Biochemist: The target is the Activator of photopigment and puc with BLUF domain protein, from Alphaproteobacteria.

Target sequence: MKQILYASVSSRTDGHPVDIFALLEQSRHNNAIDGITGLLWTDGHRFLQVIEGDDTAADACFARIRADDRHTAIVVILERPVQRREFGYWAMAHKTRHEMADVHDHRIRRMMENAAEDVRAPFLELISTREVA

Starting nanobody, numbered sequentially: EVQLLESGGGLVQPGGSLRLSCAASGRIADYIAMAWFRQAPGKERELVSEIAINGIINYADSVKGRFTISRDNSKNTLYLQMNSLKPEDTAVYYCNAFPVLLRRLYNYWGQGTLVTVSS

In silico complex, binder last:
């Protein structure tokens, strides 16, 4: 069993965000079938994701991610073996107009509570409730 | 640690031009992406333009054809040439860098520079 953590950026050239609802629906179904757990953070333009699962399933999932036209400039931050799952399920974190920042951050922090610090730290950097200058 | 310092903002009449600069303290050639975002009063911050490490450039529809993003890797500086400015372009413009350093992701923001387009 292993984890793969990567960052990427949208392939769009028209300034519109990636279709978040389509991405969520497809990923949730495929990952549940393939036994992939983890977390995807996105603001529609930038992506940070950790996937975890059996080595073959995780590698196959990441191969599909590499081939996905919705993003580019993929950089693997961390790839490591794990003895047991650190994520209970796969979910997407997306800051929306309908969700308060405190609720969004709390939900995401709970999803990562059993994850290693090297996996948690990048997500915490991106989901901080402090406004960026 | 990466520091970003924006300059070039100011007051300009509609139809005018400004050139924004963002000086980075790190090697921008190594960053996954650099970008300009803007935030008008009472509005959410939005992407203006982004240039990825592989050269792909993204422009918001509202600025395409009027704004040009570029970078000079030898000077570690990101630019935004803004032409045909409109009152709707009034905002604080932020430089953003998205590097992976020492196996960690960072999302650095500058302090911002104010652009006011007013007659």
């Amino acid at each position: 069993m292993k984890q793969i953590l990567y960052a990427s950026v949208s392939s769009r050239t028209d300034g519109h965000p990636v279709d978040i609802f389509a991405l969520l629906e497809q990923s949730r179904h495929n990952n549940a079938i393939d036994g992939i757990t983890g977390l995807l953070w996105t603001d529609g333009h930038r992506f940070l994701q950790v996937i975890e699962g059996d080595d073959t399933a995780a590698d196959a999932c990441f191969a599909r991610i590499r081939a996905d036209d919705r993003h580019t400039a993929i950089v693997v931050i961390l790839e490591r073996p794990v003895q047991r799952r650190e994520f209970g399920y796969w979910a997407m974190a997306h800051k929306t107009r309908h969700e308060m920042a405190d609720v969004h951050d709390h939900r995401i922090r709970r999803m990562m509570e059993n994850a290693a610090e090297d996996v948690r730290a990048p997500f915490l950097e991106l989901i901080s409730t402090r406004e960026v200058a | 640690e990466v520091q970003l310092l924006e300059s070039g903002g100011g007051l300009v009449q509609p139809g005018g031009s400004l050139r924004l600069s963002c000086a980075a303290s790190g090697r921008i050639a190594d960053y996954i992406a650099m970008a300009w975002f803007r935030q008008a009063p009472g509005k959410e911050r939005e992407l203006v333009s982004e240039i990825a490490i592989n050269g792909i450039i993204n422009y918001a529809d509202s600025v395409k054809g009027r704004f040009t993003i570029s970078r000079d890797n030898s000077k570690n500086t990101l630019y935004l040439q803004m032409n045909s400015l409109k009152p709707e372009d009034t905002a604080v413009y932020y430089c953003n860098a998205f590097p992976v350093l020492l196996r960690r992701l960072y999302n650095y923001w500058g302090q911002g520079t104010l652009v006011t387009v007013s007659s």

Structural biologist: All structures and effects here are a model's predictions, plausible but unconfirmed by measurement.

Biochemist: What does N54D do in the binder's CDR2?

Structural biologist: Predicted affinity rises. Aspartate keeps asparagine's hydrogen bond to target T72 and also packs against it, suggesting a closer fit. The mutation is carried forward.

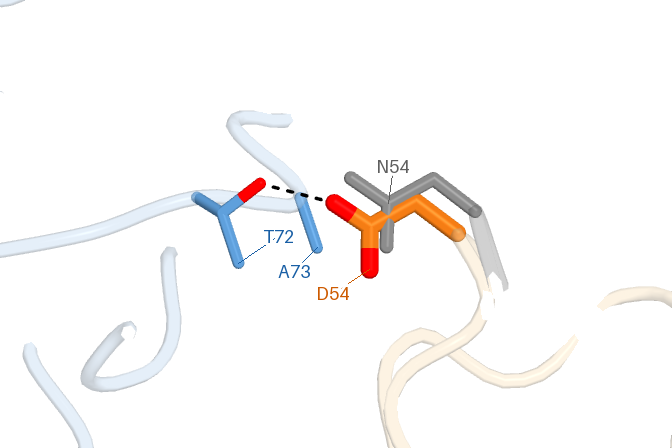
N54D, with the old side chain gray, the new one orange, and target T72 and A73 blue. Dashes in these pictures mark polar contacts in a single prediction; the text counts only contacts that most of the models share.

Biochemist: And I56E, in the same loop?

Structural biologist: Predicted affinity falls. Isoleucine touches target S11 and T72, glutamate only T72, and binder N58 and Y59 lose hydrogen bonds to target G15. A negative charge may be unwelcome here.

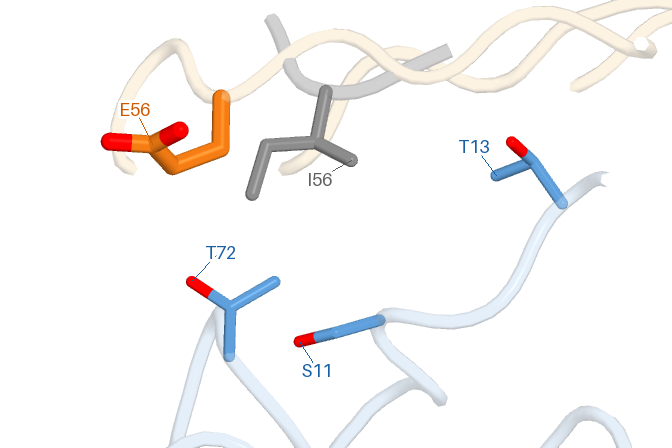
I56E beside target S11, T13 and T72.

Biochemist: What about I56N instead?

Structural biologist: Predicted affinity holds about level, and isoleucine stays. Neutral asparagine also keeps target T72 while losing S11, so that loss alone probably doesn't explain the glutamate result.

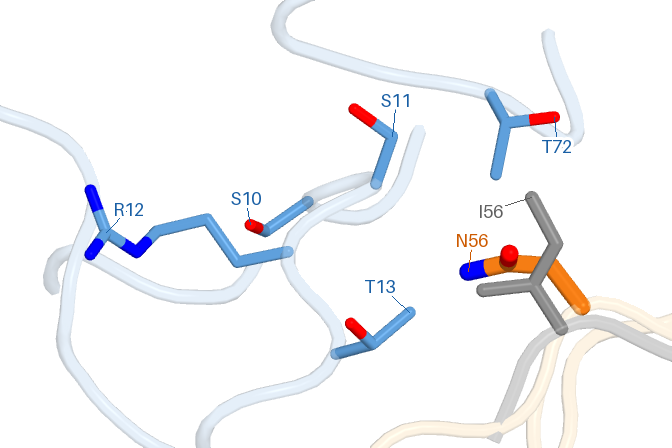
I56N with target S10 through T13, and T72.

Biochemist: How does A33E in CDR1 fare?

Structural biologist: Predicted affinity falls sharply. Alanine just grazes target V9, and the variant cannot be placed reliably. A long, charged side chain probably fits badly beside that hydrophobic residue.

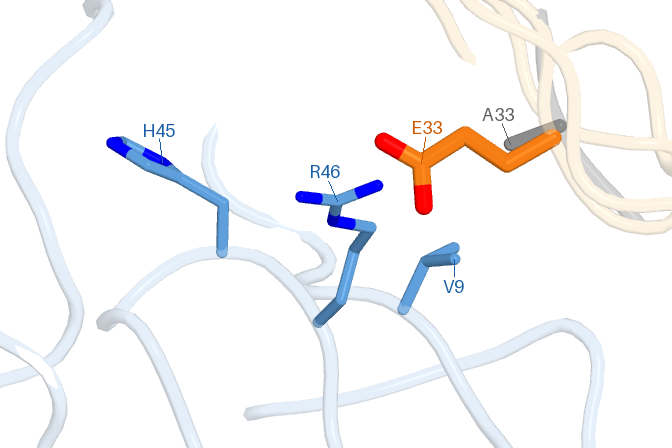
A33E overlaid on the earlier pose, near target V9, H45 and R46.

Biochemist: And Y106N in CDR3?

Structural biologist: There is a large fall in predicted affinity, with no dependable binding pose. Tyrosine hardly touches target E125, so contacts don't explain this; perhaps its ring supports the loop's shape.

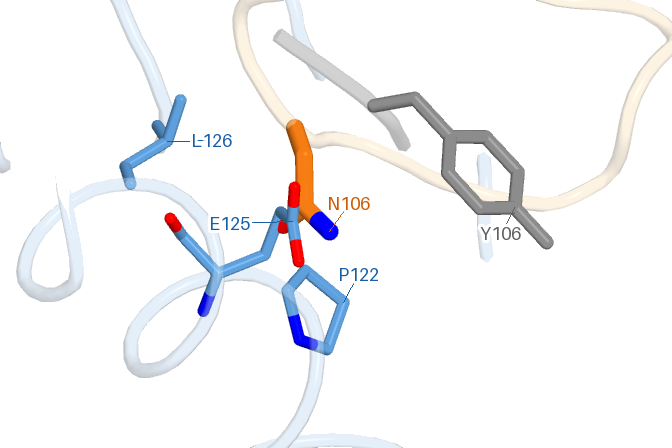
Y106N overlaid on the earlier pose, near target P122, E125 and L126.

Biochemist: What happens with A52F in CDR2?

Structural biologist: Predicted affinity falls steeply, and the binder's placement becomes uncertain. Alanine lightly contacts target V9, T72 and A73, in a space likely too tight for a phenyl ring.

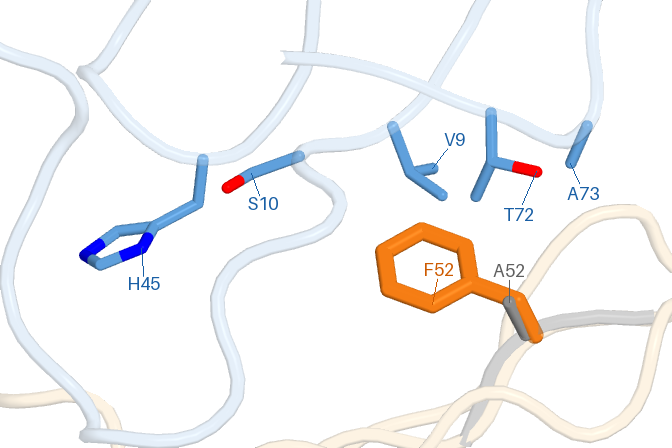
A52F overlaid on the earlier pose, near target V9, T72 and A73.

Biochemist: And L105W in CDR3?

Structural biologist: Again predicted affinity falls a long way. Leucine nestles against target A7, L48 and L126, whereas the variant finds no convincing pose. Tryptophan may overfill this hydrophobic patch.

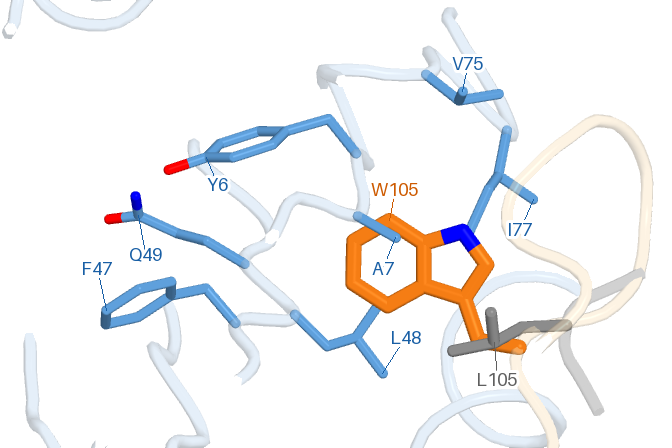
L105W overlaid on the earlier pose, near target A7, L48 and I77.

Biochemist: What about F98W, also in CDR3?

Structural biologist: Predicted affinity rises, making this the best design so far. Phenylalanine lies against target V9 and R46; tryptophan keeps R46 and trades V9 for W41 and L126, while binder A52 takes up the V9 contact. The broader ring seems to cover this surface better.

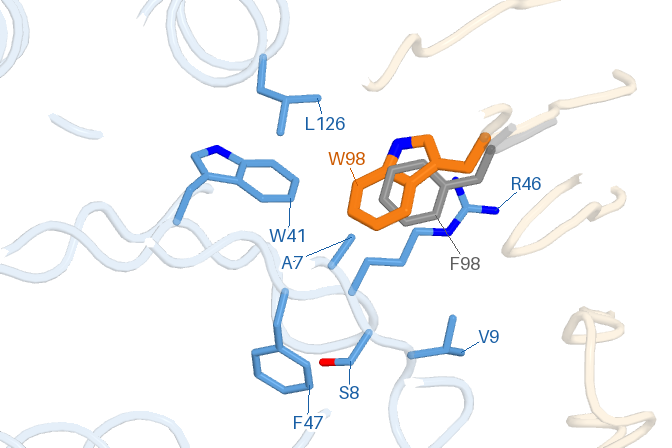
F98W among target V9, W41, R46 and L126.

Biochemist: How does I57H in CDR2 compare?

Structural biologist: Predicted affinity barely moves, so isoleucine remains. Either side chain only brushes target T13. Binder N58 loses hydrogen bonds to the backbone of target D14 and G15 at no evident cost.

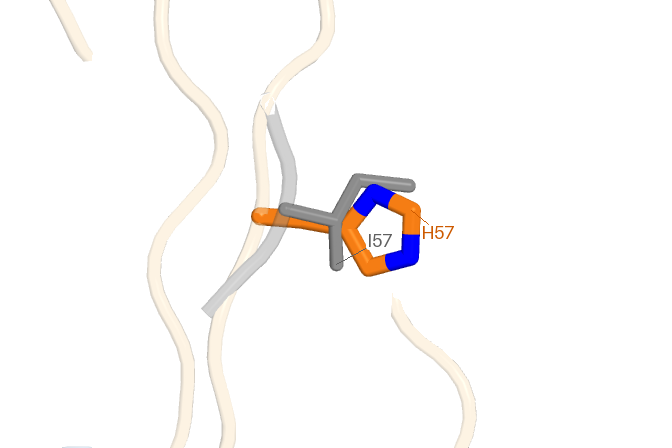
I57H, with no target residue close enough to draw.

Biochemist: What if N58Y in CDR2 is paired with L105M in CDR3?

Structural biologist: The pair lowers predicted affinity. Tyrosine still touches target R12 but gives up asparagine's hydrogen bonds to the backbone of R12, D14 and G15. Methionine shifts from target L48 to P122 and L126, and binder W98 loses target W41. Either mutation could be responsible.

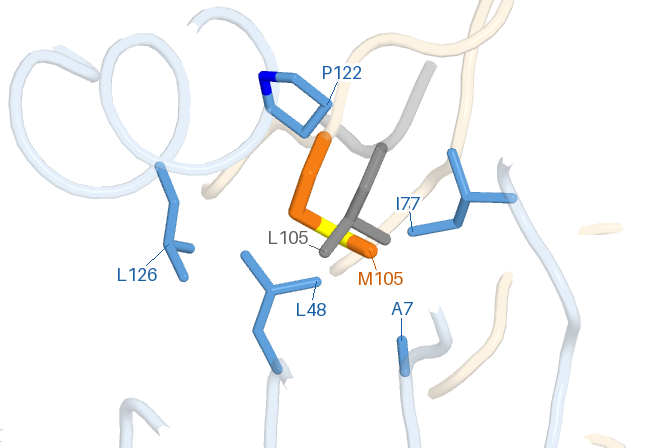
L105M with target L48, P122 and L126.

Biochemist: And M34K in CDR1 with Y59F in CDR2?

Structural biologist: Predicted affinity falls. Lysine loses methionine's faint contact with target R46, while position 59 keeps its backbone hydrogen bond to target G15 but not T13. Position 34 usually faces a nanobody's core, where a charge could be disruptive, but the two effects aren't separated.

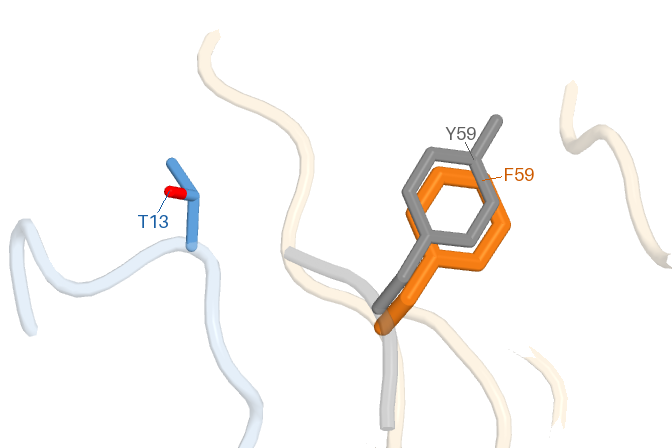
Y59F beside target T13.

Biochemist: What does R104H do in CDR3?

Structural biologist: It leaves predicted affinity about the same, and arginine is kept. Histidine retains contact with target A121, loses the salt bridge to E125 and gains packing against P122, which may compensate.

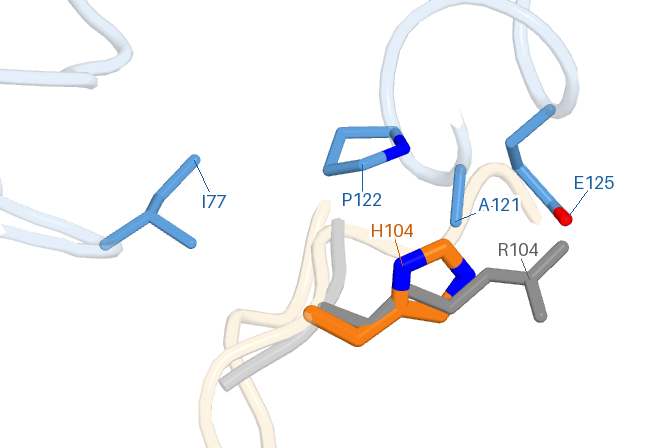
R104H near target A121, P122 and E125.

Biochemist: And next door, L105Y?

Structural biologist: Predicted affinity falls. Tyrosine contacts target I77 and L126 instead of L48, and new hydrogen bonds elsewhere don't make up the difference. Alongside the tryptophan and methionine variants, this suggests leucine's compact, branched shape suits the spot by L48.

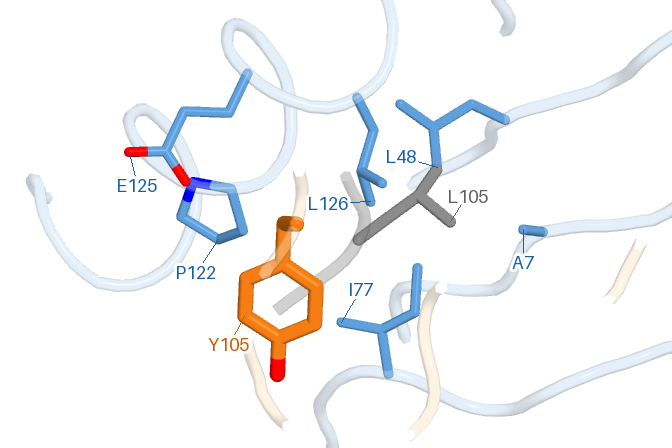
L105Y among target L48, I77 and L126.

Biochemist: How about I56N together with N107T in CDR3?

Structural biologist: Predicted affinity is essentially unchanged, so neither is adopted. Position 56 still meets target T72. Position 107 loses a hydrogen bond to target E125 and most of its contact with L126, so those interactions appear dispensable.

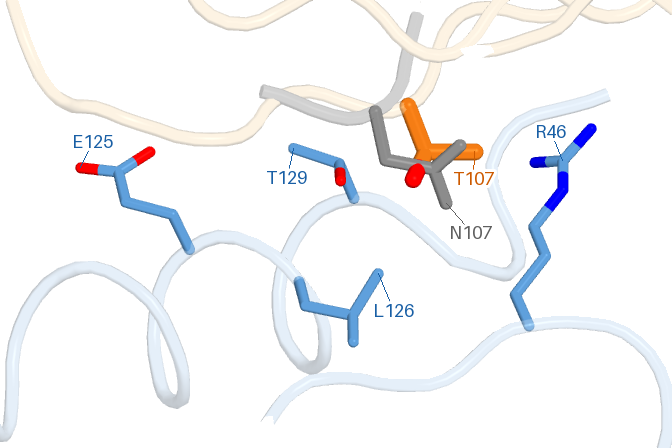
N107T near target E125, L126 and T129.

Biochemist: What about A33V in CDR1 with D54T in CDR2?

Structural biologist: Together they raise predicted affinity, and both join the best design so far. Valine packs against target V9 and R46, which alanine only skims. Threonine preserves aspartate's hydrogen bond to target T72 and its contact with A73. A small hydrophobic addition plausibly fills a gap, though neither mutation can be credited alone.

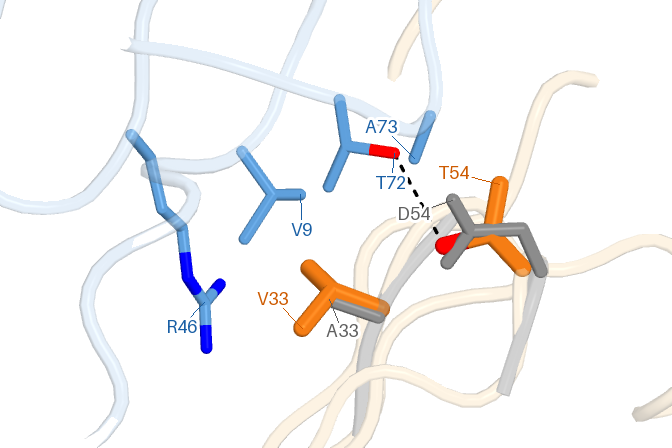
A33V and D54T with target V9, R46, T72 and A73.

Biochemist: What does W98Q do in CDR3?

Structural biologist: Predicted affinity falls heavily. Tryptophan now spans target A7, W41, R46, F47 and L126, and with glutamine no reliable pose emerges. A flexible, polar side chain presumably cannot replace that aromatic surface.

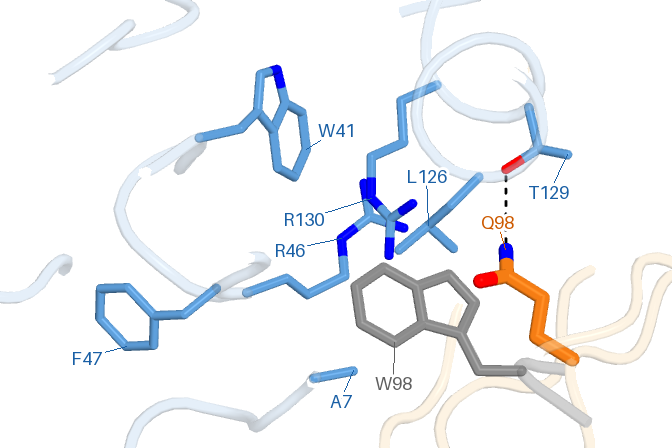
W98Q overlaid on the earlier pose, near target A7, W41, R46, F47 and L126.

Biochemist: And I53V with T54L in CDR2?

Structural biologist: This variant's predicted affinity falls. Both positions still touch target A73, but leucine cannot make threonine's hydrogen bond to T72. That is a likely cause, although the smaller valine may contribute.

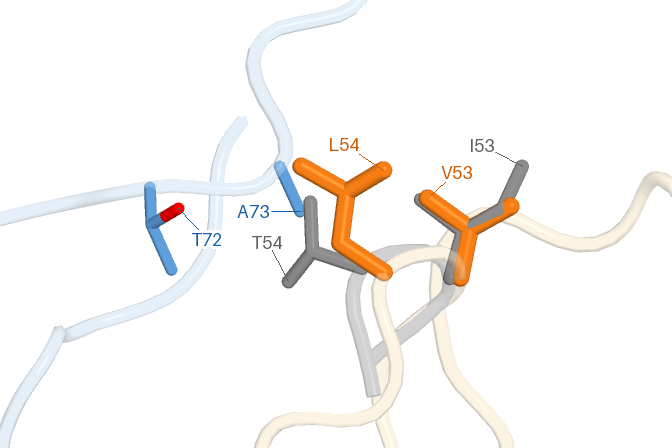
I53V and T54L beside target T72 and A73.

Biochemist: How does I57H fare on the best design so far?

Structural biologist: Predicted affinity stays level, and the mutation is left out. Isoleucine grazes target T13, and histidine adds only a light touch on R12. Nearby hydrogen bonds to the target backbone rearrange with little effect.

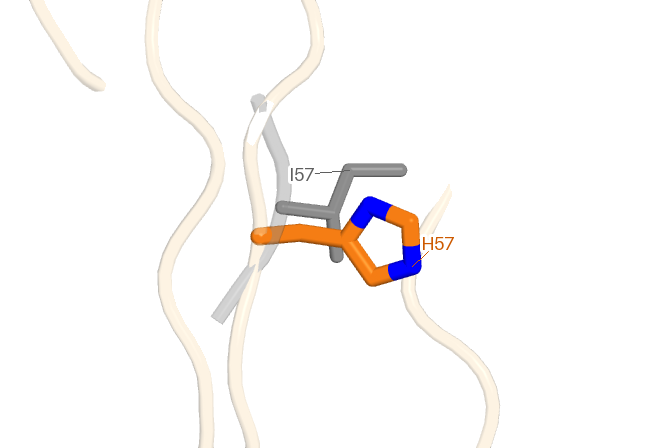
I57H, with no target residue near enough to show.

Biochemist: Which design is best overall?

Structural biologist: The one carrying A33V, N54T and F98W, whose predicted affinity is far above the starting design's, with a confidently modelled interface.

Its sequence: EVQLLESGGGLVQPGGSLRLSCAASGRIADYIVMAWFRQAPGKERELVSEIAITGIINYADSVKGRFTISRDNSKNTLYLQMNSLKPEDTAVYYCNAWPVLLRRLYNYWGQGTLVTVSS

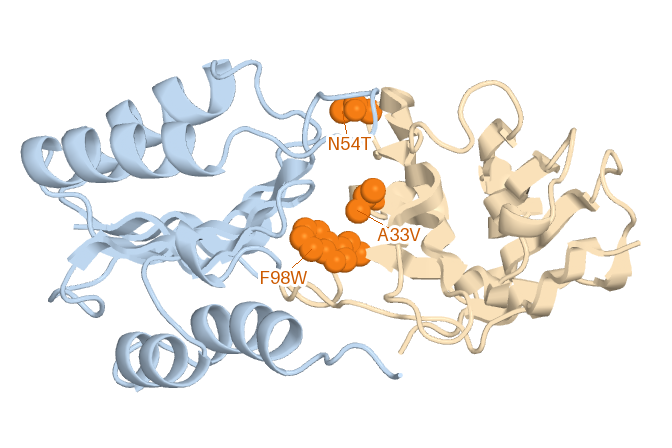
The final complex, with the target pale blue, the binder pale orange and the mutated side chains as orange spheres.

Biochemist: So what does this target want from a binder?

Structural biologist: The predictions favor a broad aromatic at binder position 98, against target W41, R46, F47 and L126. Around it they favor modest hydrophobic side chains: valine at 33 and alanine at 52 by target V9, and leucine at 105 by target L48. Position 54 seems to need a small polar residue that hydrogen-bonds to target T72.

The best design also keeps binder E50 and N96 as polar partners for target R46, N58 and Y59 along the target's backbone near G15, and Y106, possibly for loop support. Positions 57, 104 and 107 tolerate the mutations tried. The predictions argue against glutamate at 33 or 56, bulky rings at 52 or 105, and replacing the aromatics at 98 or 106 with smaller polar residues.